# Notes on a nanobody against ribosomal protein bS16

## The site and the starting template

An exposed arginine gives this site its character: a long, positively charged side chain on a helix, with small and greasy neighbours around it. The target is the small ribosomal subunit protein bS16 from a member of the Patescibacteria group, and the binder is a nanobody. Structures and outcomes here are all computed: each result is a predicted shift in binding, and nothing has been measured at the bench.

Target sequence: MLVIRLSRIGRTGEAKYRVVVKEKRSKRDGRAVDTIGSYHKISNTHAVKNIDSEKLALWRSRGAQMTPAVEKMLAQDSPTQ

Starting nanobody: QVQLVESGGGLVQAGGSLRLSCTASGYISSMSRLAWYRQAPGKERELVAAILSRGEKNYADSVKGRFTISRDNTKNTVSLQMDSLKPEDTAVYYCNAFYISSYNGYGKDFWGQGTQVTVSS

Numbering runs sequentially along each chain, not by an antibody scheme. The arginine is the target's Arg60. Its helix also carries Leu56, Ala57, Leu58 and Ser61; a strand with Lys49 and Ile51 lies to one side, and a second helix ends near Leu74 and Ala75. The nanobody covers this surface with all three CDRs, and CDR3 does much of the work. Each candidate below is one or two swaps made on the template, the best design so far.

## CDR3 over Leu56 and Ser53

The first candidate is Phe98→Leu, in CDR3. It is predicted to bind far worse, so the template stands. In the template, Phe98 lies against the target's Leu56 and Arg60; with Leu98 the model finds no reliable placement, so there are no new contacts to read. Leucine is greasy too, so the likely loss is the broad aromatic ring, which can cover both a leucine and an arginine.

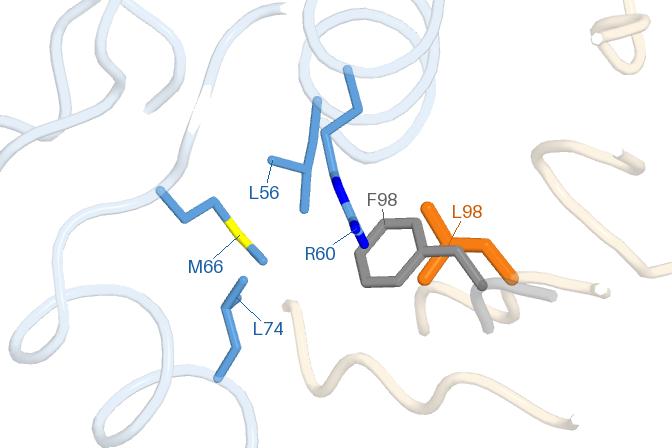
Close-up of Phe98→Leu, with the old side chain in gray, the new one in orange, and the target's Leu56, Arg60, Met66 and Leu74 in blue. Each close-up shows one of several predicted models, with close polar atoms joined by dashes; a bond that most other predictions lack is treated as absent in the text.

Ser102→Arg, further along the same loop, ranks about level with the template and is not carried forward. Ser102 only grazes the target's Ser53, and Arg102 does no more. A long charged side chain that finds no partner probably has little to offer here.

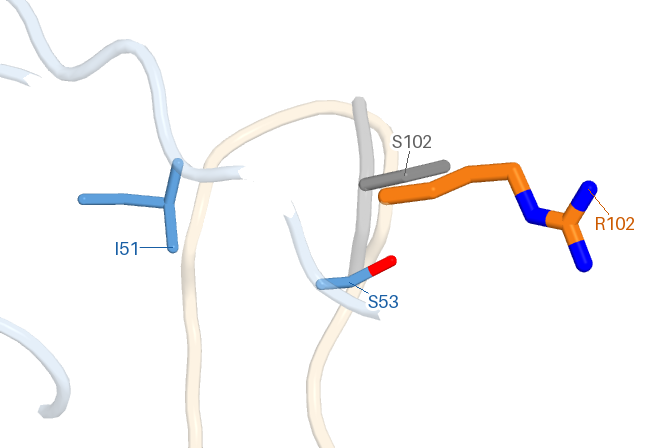
Close-up of Ser102→Arg beside the target's Ile51 and Ser53.

## CDR2 on the helix, CDR3 on the strand

Leu52→Gln, in CDR2, ranks far worse, and the template is unchanged. Leu52 rests on the target's Ala57, Leu58 and Ser61, while the Gln52 version has no trustworthy pose. One plausible reading is that a long polar side chain is poorly suited to this partly greasy patch.

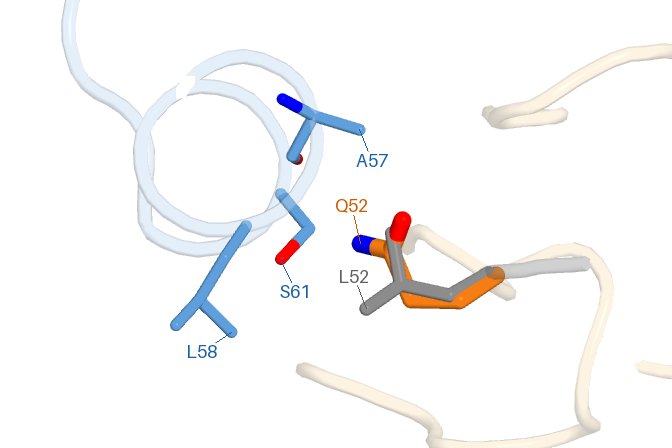
Close-up of Leu52→Gln, the variant laid onto the earlier design's pose, with the target's Ala57, Leu58 and Ser61.

The next candidate pairs Gly105→Ser with Asp109→Lys, both in CDR3. Predicted affinity falls steeply, and neither swap is kept. Gly105 had used its backbone to hydrogen-bond Lys49, and Asp109 had formed a salt bridge with Arg60; the variant gives no dependable pose. Lys109 would set positive charge near positive charge, a likely handicap, but the pair cannot show how much each swap costs.

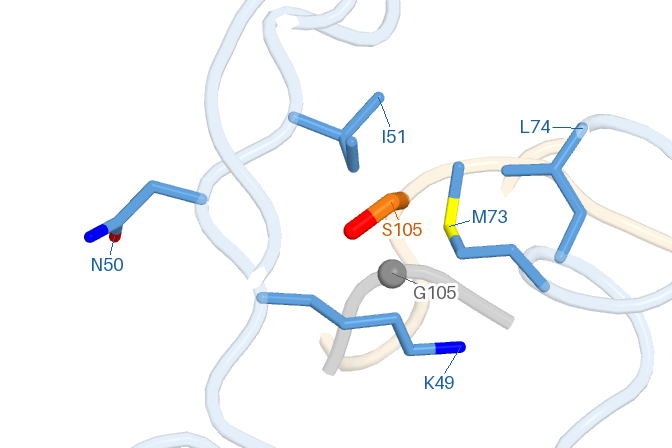
Close-up of Gly105→Ser, the variant laid onto the earlier design's pose, with the target's Lys49, Asn50, Ile51, Met73 and Leu74.

Leu52→Thr comes together with Asn104→Thr, in CDR2 and CDR3. This candidate is predicted to improve binding, and both swaps enter the template. Thr52 touches Ala57, Leu58 and Ser61 only lightly, and residue 104 grazes Lys49 as before. Elsewhere, the binder's Glu56 now packs on Leu58 and forms a salt bridge with the target's Arg62. Perhaps the smaller Thr52 leaves room for that, though the two swaps were not tested apart.

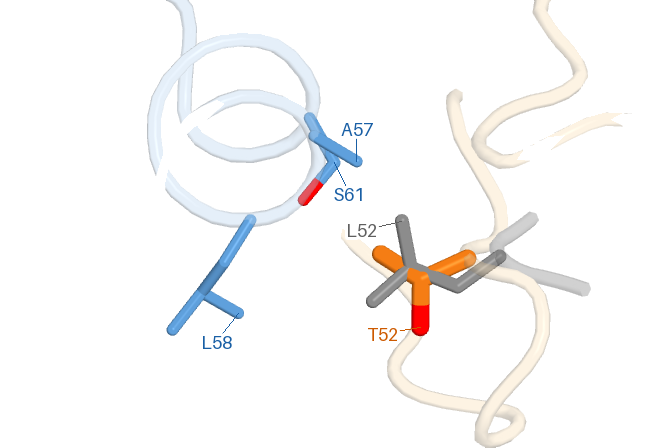
Close-up of Leu52→Thr against the target's Ala57, Leu58 and Ser61.

Arg54→Thr and Thr104→Glu are tried together on the new template. The result is far inferior by the score, and both are dropped. The binder's Arg54 had paired with the target's Glu54, oppositely charged; Thr54 keeps no lasting contact, probably because it is too short. Glu104 grazes Lys49, Ser78 and Thr80, which does not rescue the candidate. How the loss divides between the swaps is unknown.

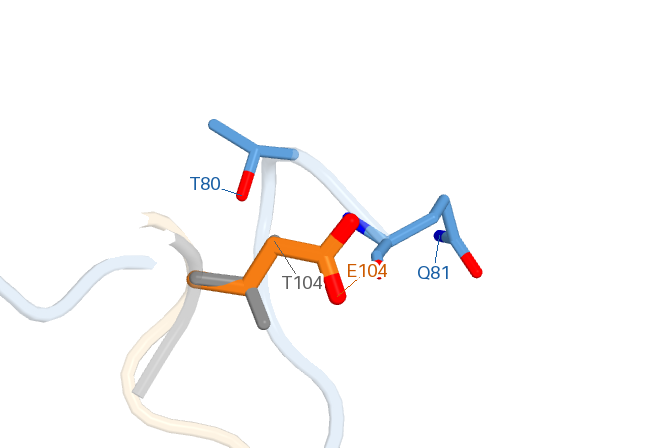
Close-up of Thr104→Glu near the target's Thr80 and Gln81.

## Small pockets beside Ser53 and Ser61

Ser32→Leu in CDR1 is joined by Ile100→Leu in CDR3. Binding is predicted to be strongly impaired, so the template keeps Ser32 and Ile100. Ser32 had brushed Ala57, and Ile100 had packed on Ser53 and Leu56. With both leucines no convincing pose emerges, and the contacts cannot say which swap is to blame.

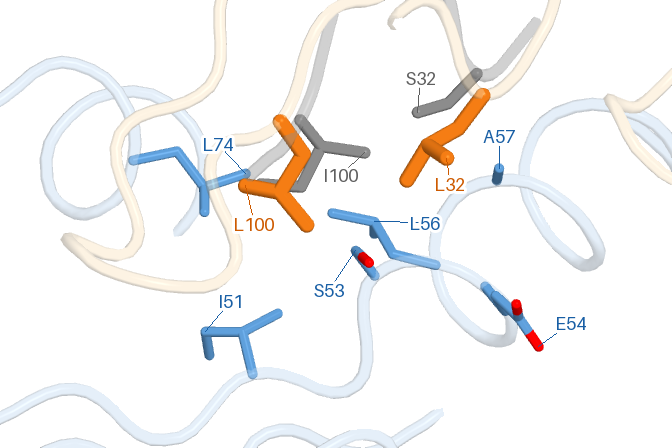
Close-up of Ile100→Leu and Ser32→Leu, with the target's Ile51, Ser53, Glu54, Leu56, Ala57 and Leu74.

Ala50→Leu, in CDR2, is combined with Ser101→Arg, in CDR3. The pair ranks far worse and goes no further. Ala50 sits directly on the target's Ser61 and Ser101 lightly touches Ser53; the variant's placement is too uncertain to compare. Leucine's extra bulk over Ser61 may be a problem, but Arg101 could share the blame.

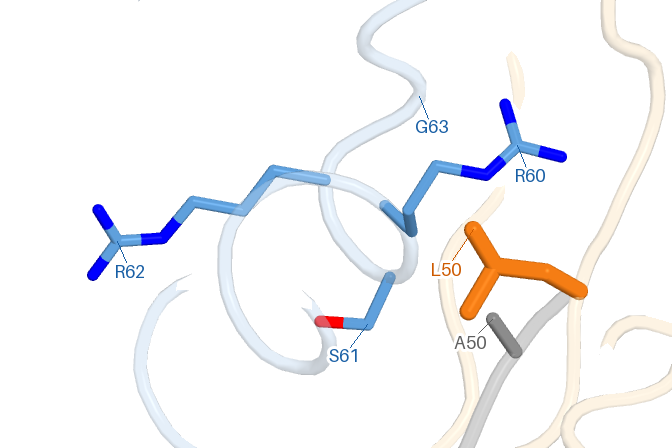
Close-up of Ala50→Leu beside the target's Arg60, Ser61, Arg62 and Gly63.

Arg54→Tyr is tried with a second appearance of Phe98→Leu. This candidate, too, is predicted to bind far worse, and the template holds. The salt bridge to Glu54 and the ring over Leu56 and Arg60 are both given up, and the model again settles on no clear pose. Since Phe98→Leu alone had already fared as badly on the earlier template, the result says little about Tyr54.

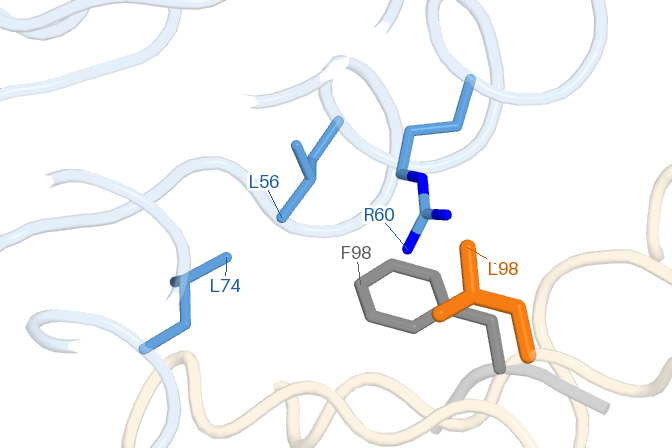
Close-up of Phe98→Leu with the target's Leu56, Arg60 and Leu74.

## From Ala75 back to Ser53

Tyr106→Ser, in CDR3, sends predicted affinity sharply down, and Tyr106 stays. Tyr106 packs on the target's Ala75; the serine version has no reliable pose. A small polar side chain probably cannot replace the surface that the tyrosine ring covers.

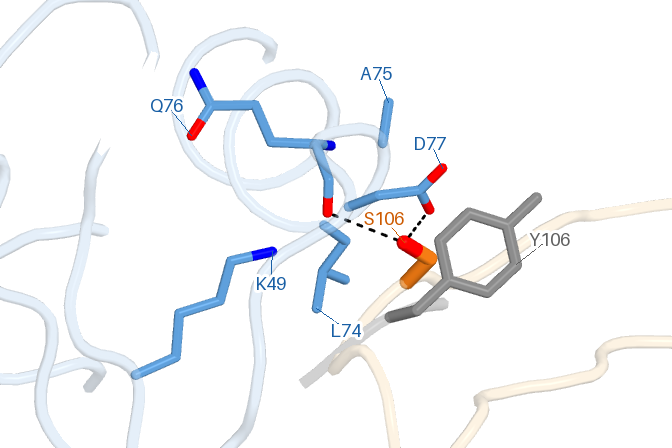
Close-up of Tyr106→Ser near the target's Lys49, Leu74, Ala75, Gln76 and Asp77.

Ser32→Met, in CDR1, ranks worse, though not drastically so, and is left out. Ser32 merely brushed Ala57, whereas Met32 packs on Ser53 and Glu54. More contact does not help here, perhaps because a greasy side chain gains little against a polar and a charged residue.

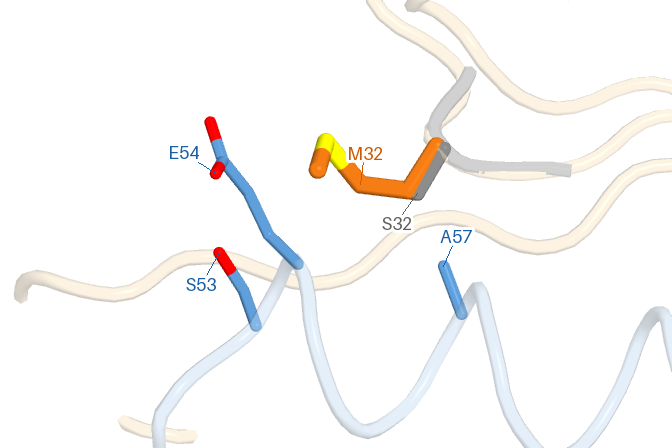
Close-up of Ser32→Met with the target's Ser53, Glu54 and Ala57.

Ile100→Val, in CDR3, is superior by the score and joins the template. Val100 packs on the same two target residues as Ile100 did, Ser53 and Leu56. The contacts therefore do not explain the gain; a slightly smaller greasy side chain may simply fit better.

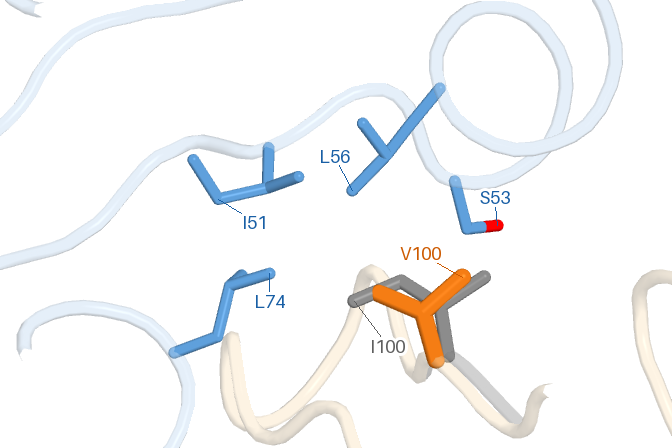
Close-up of Ile100→Val among the target's Ile51, Ser53, Leu56 and Leu74.

## Around Arg60

Asp109→Pro, at the end of CDR3, is predicted to impair binding severely, and Asp109 remains. Its salt bridge with Arg60 cannot be made by proline, and no confident placement is found. Like the earlier lysine, proline removes the negative charge facing Arg60, which is the likeliest shared reason.

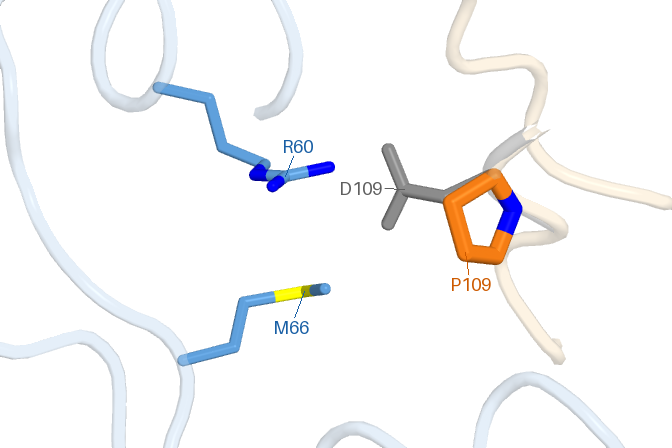
Close-up of Asp109→Pro, the variant laid onto the earlier design's pose, with the target's Arg60 and Met66.

Arg33→Met, in CDR1, ranks better and is carried forward. Arg33's side chain had hydrogen-bonded the backbone of Arg60, but it also placed one positive charge close to another. Met33 gives up that bond and still packs on Arg60 and Ser61, while the binder's Tyr37 gains a hydrogen bond to Arg60. Relief from like-charge repulsion is a reasonable inference.

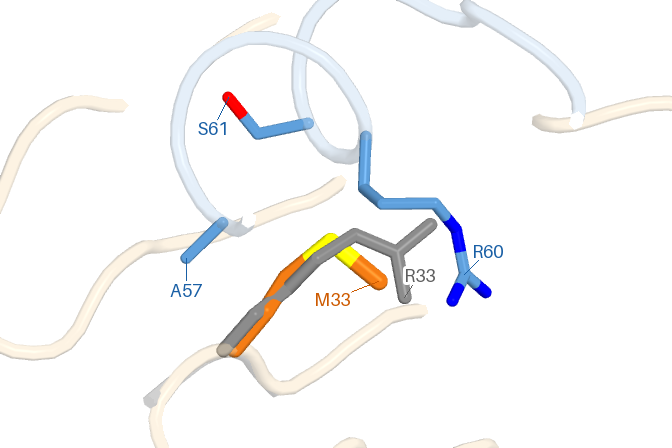
Close-up of Arg33→Met over the target's Ala57, Arg60 and Ser61.

Asn58→Tyr in CDR2 arrives with Tyr103→Ile in CDR3. Together they are predicted to bind worse, and the template is unaltered. Asn58 hydrogen-bonds Ser61 and packs on Ser61 and Arg62; Tyr58 loses the bond but adds packing on Leu58. Residue 103 has no lasting contact in either form. The lost hydrogen bond may matter, though the swaps were not separated.

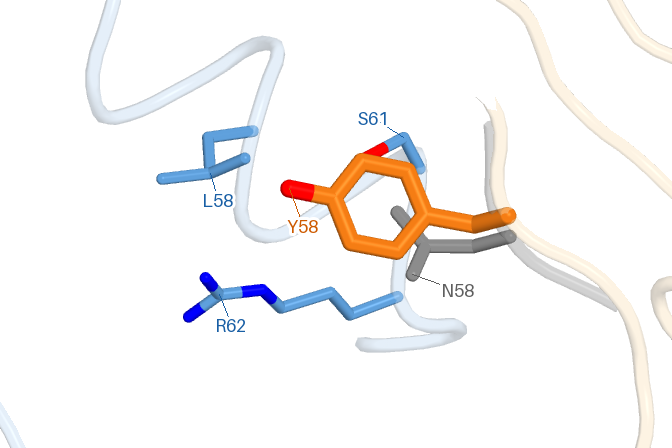
Close-up of Asn58→Tyr with the target's Leu58, Ser61 and Arg62.

## The rim of CDR3 and CDR2

Tyr103→His leaves the predicted ranking essentially unchanged, so Tyr103 is retained. His103 makes a hydrogen bond to the target's Gln81 where tyrosine had no steady partner. That bond, close to the end of the target chain, seems to add little.

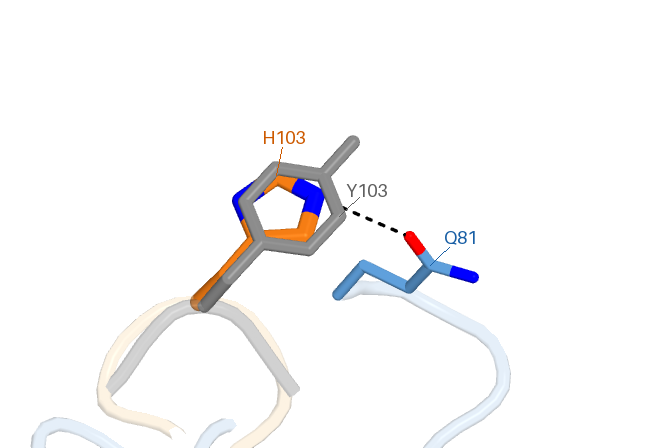
Close-up of Tyr103→His and the target's Gln81.

Gly107→Arg, in CDR3, ranks far worse and is rejected. Gly107 and Leu74 share a backbone-to-backbone hydrogen bond. Arg107 packs on Met66 and Leu74 instead, and that bond disappears. Asn96 gains a hydrogen bond to Arg60, but Tyr37 loses its own, Phe98 leaves Met66, and Ser102 no longer bonds the backbone of Ile51. The bulky side chain probably disturbs a tight backbone contact.

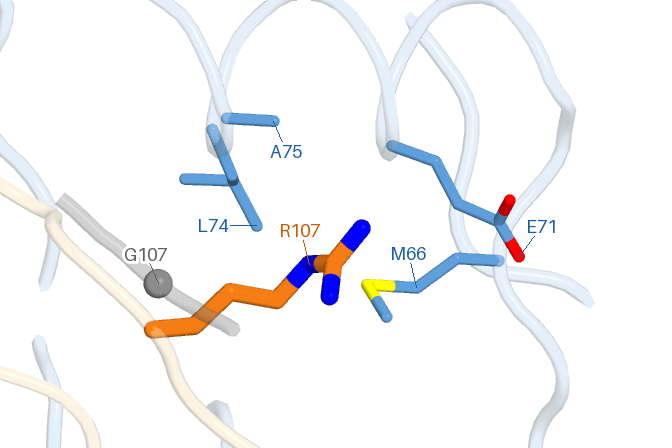
Close-up of Gly107→Arg with the target's Met66, Glu71, Leu74 and Ala75.

Arg54→Gln, in CDR2, scores much the same as the template and is not adopted. The salt bridge to the target's Glu54 becomes a hydrogen bond with some packing. Glutamine is uncharged but long and polar, which may be enough to stand in for arginine.

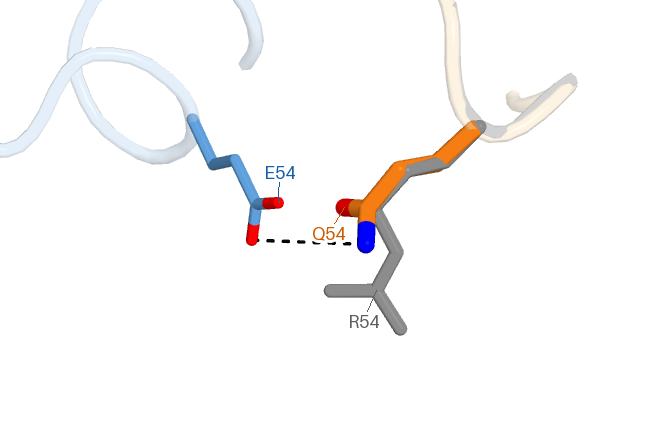
Close-up of Arg54→Gln facing the target's Glu54.

The best design is therefore the template carrying Arg33→Met, Leu52→Thr, Ile100→Val and Asn104→Thr. It is predicted to bind far better than the starting nanobody.

Final nanobody: QVQLVESGGGLVQAGGSLRLSCTASGYISSMSMLAWYRQAPGKERELVAAITSRGEKNYADSVKGRFTISRDNTKNTVSLQMDSLKPEDTAVYYCNAFYVSSYTGYGKDFWGQGTQVTVSS

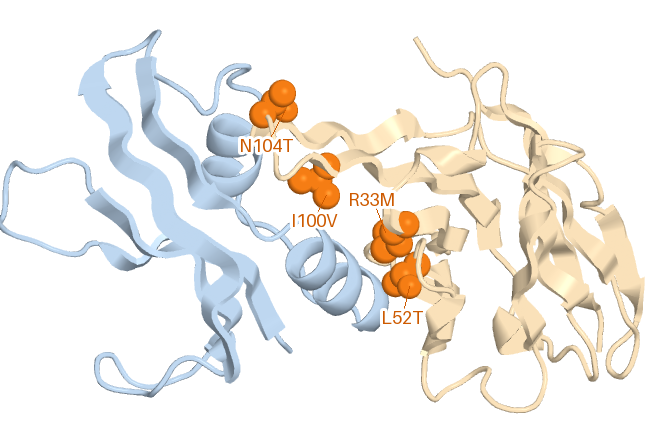
The whole final complex, with the target in pale blue, the binder in pale orange, and the side chains that differ from the start as orange spheres.

## What this target wants from a binder

The predictions favor treating Arg60 as the anchor. They support a negative charge at binder position 109, an aromatic ring at 98, and an uncharged, greasy side chain at 33 in place of another positive one. Position 106 does best with a large aromatic on Ala75, and 107 with glycine, whose backbone meets Leu74. Gly105 also bonds through its backbone, to Lys49, but it was changed only alongside Asp109.

Next to Ser53 and Leu56, position 100 favors a compact greasy side chain such as valine, while position 32 seems better left as a small serine. On the Ser61 side, threonine at 52 and asparagine at 58 belong to the best design, and alanine at 50 looks worth keeping, though none of these three was judged free of a partner swap. Position 54 accepts arginine or glutamine, both able to reach Glu54. Positions 102 and 103 tolerate the single swaps tried, with no predicted gain.

The things to avoid are positive charge crowding Arg60, bulk at Gly107, and greasy side chains set against Ser53 and Glu54. Extra contacts alone are a poor guide: several candidates gain them and are still predicted to bind no better.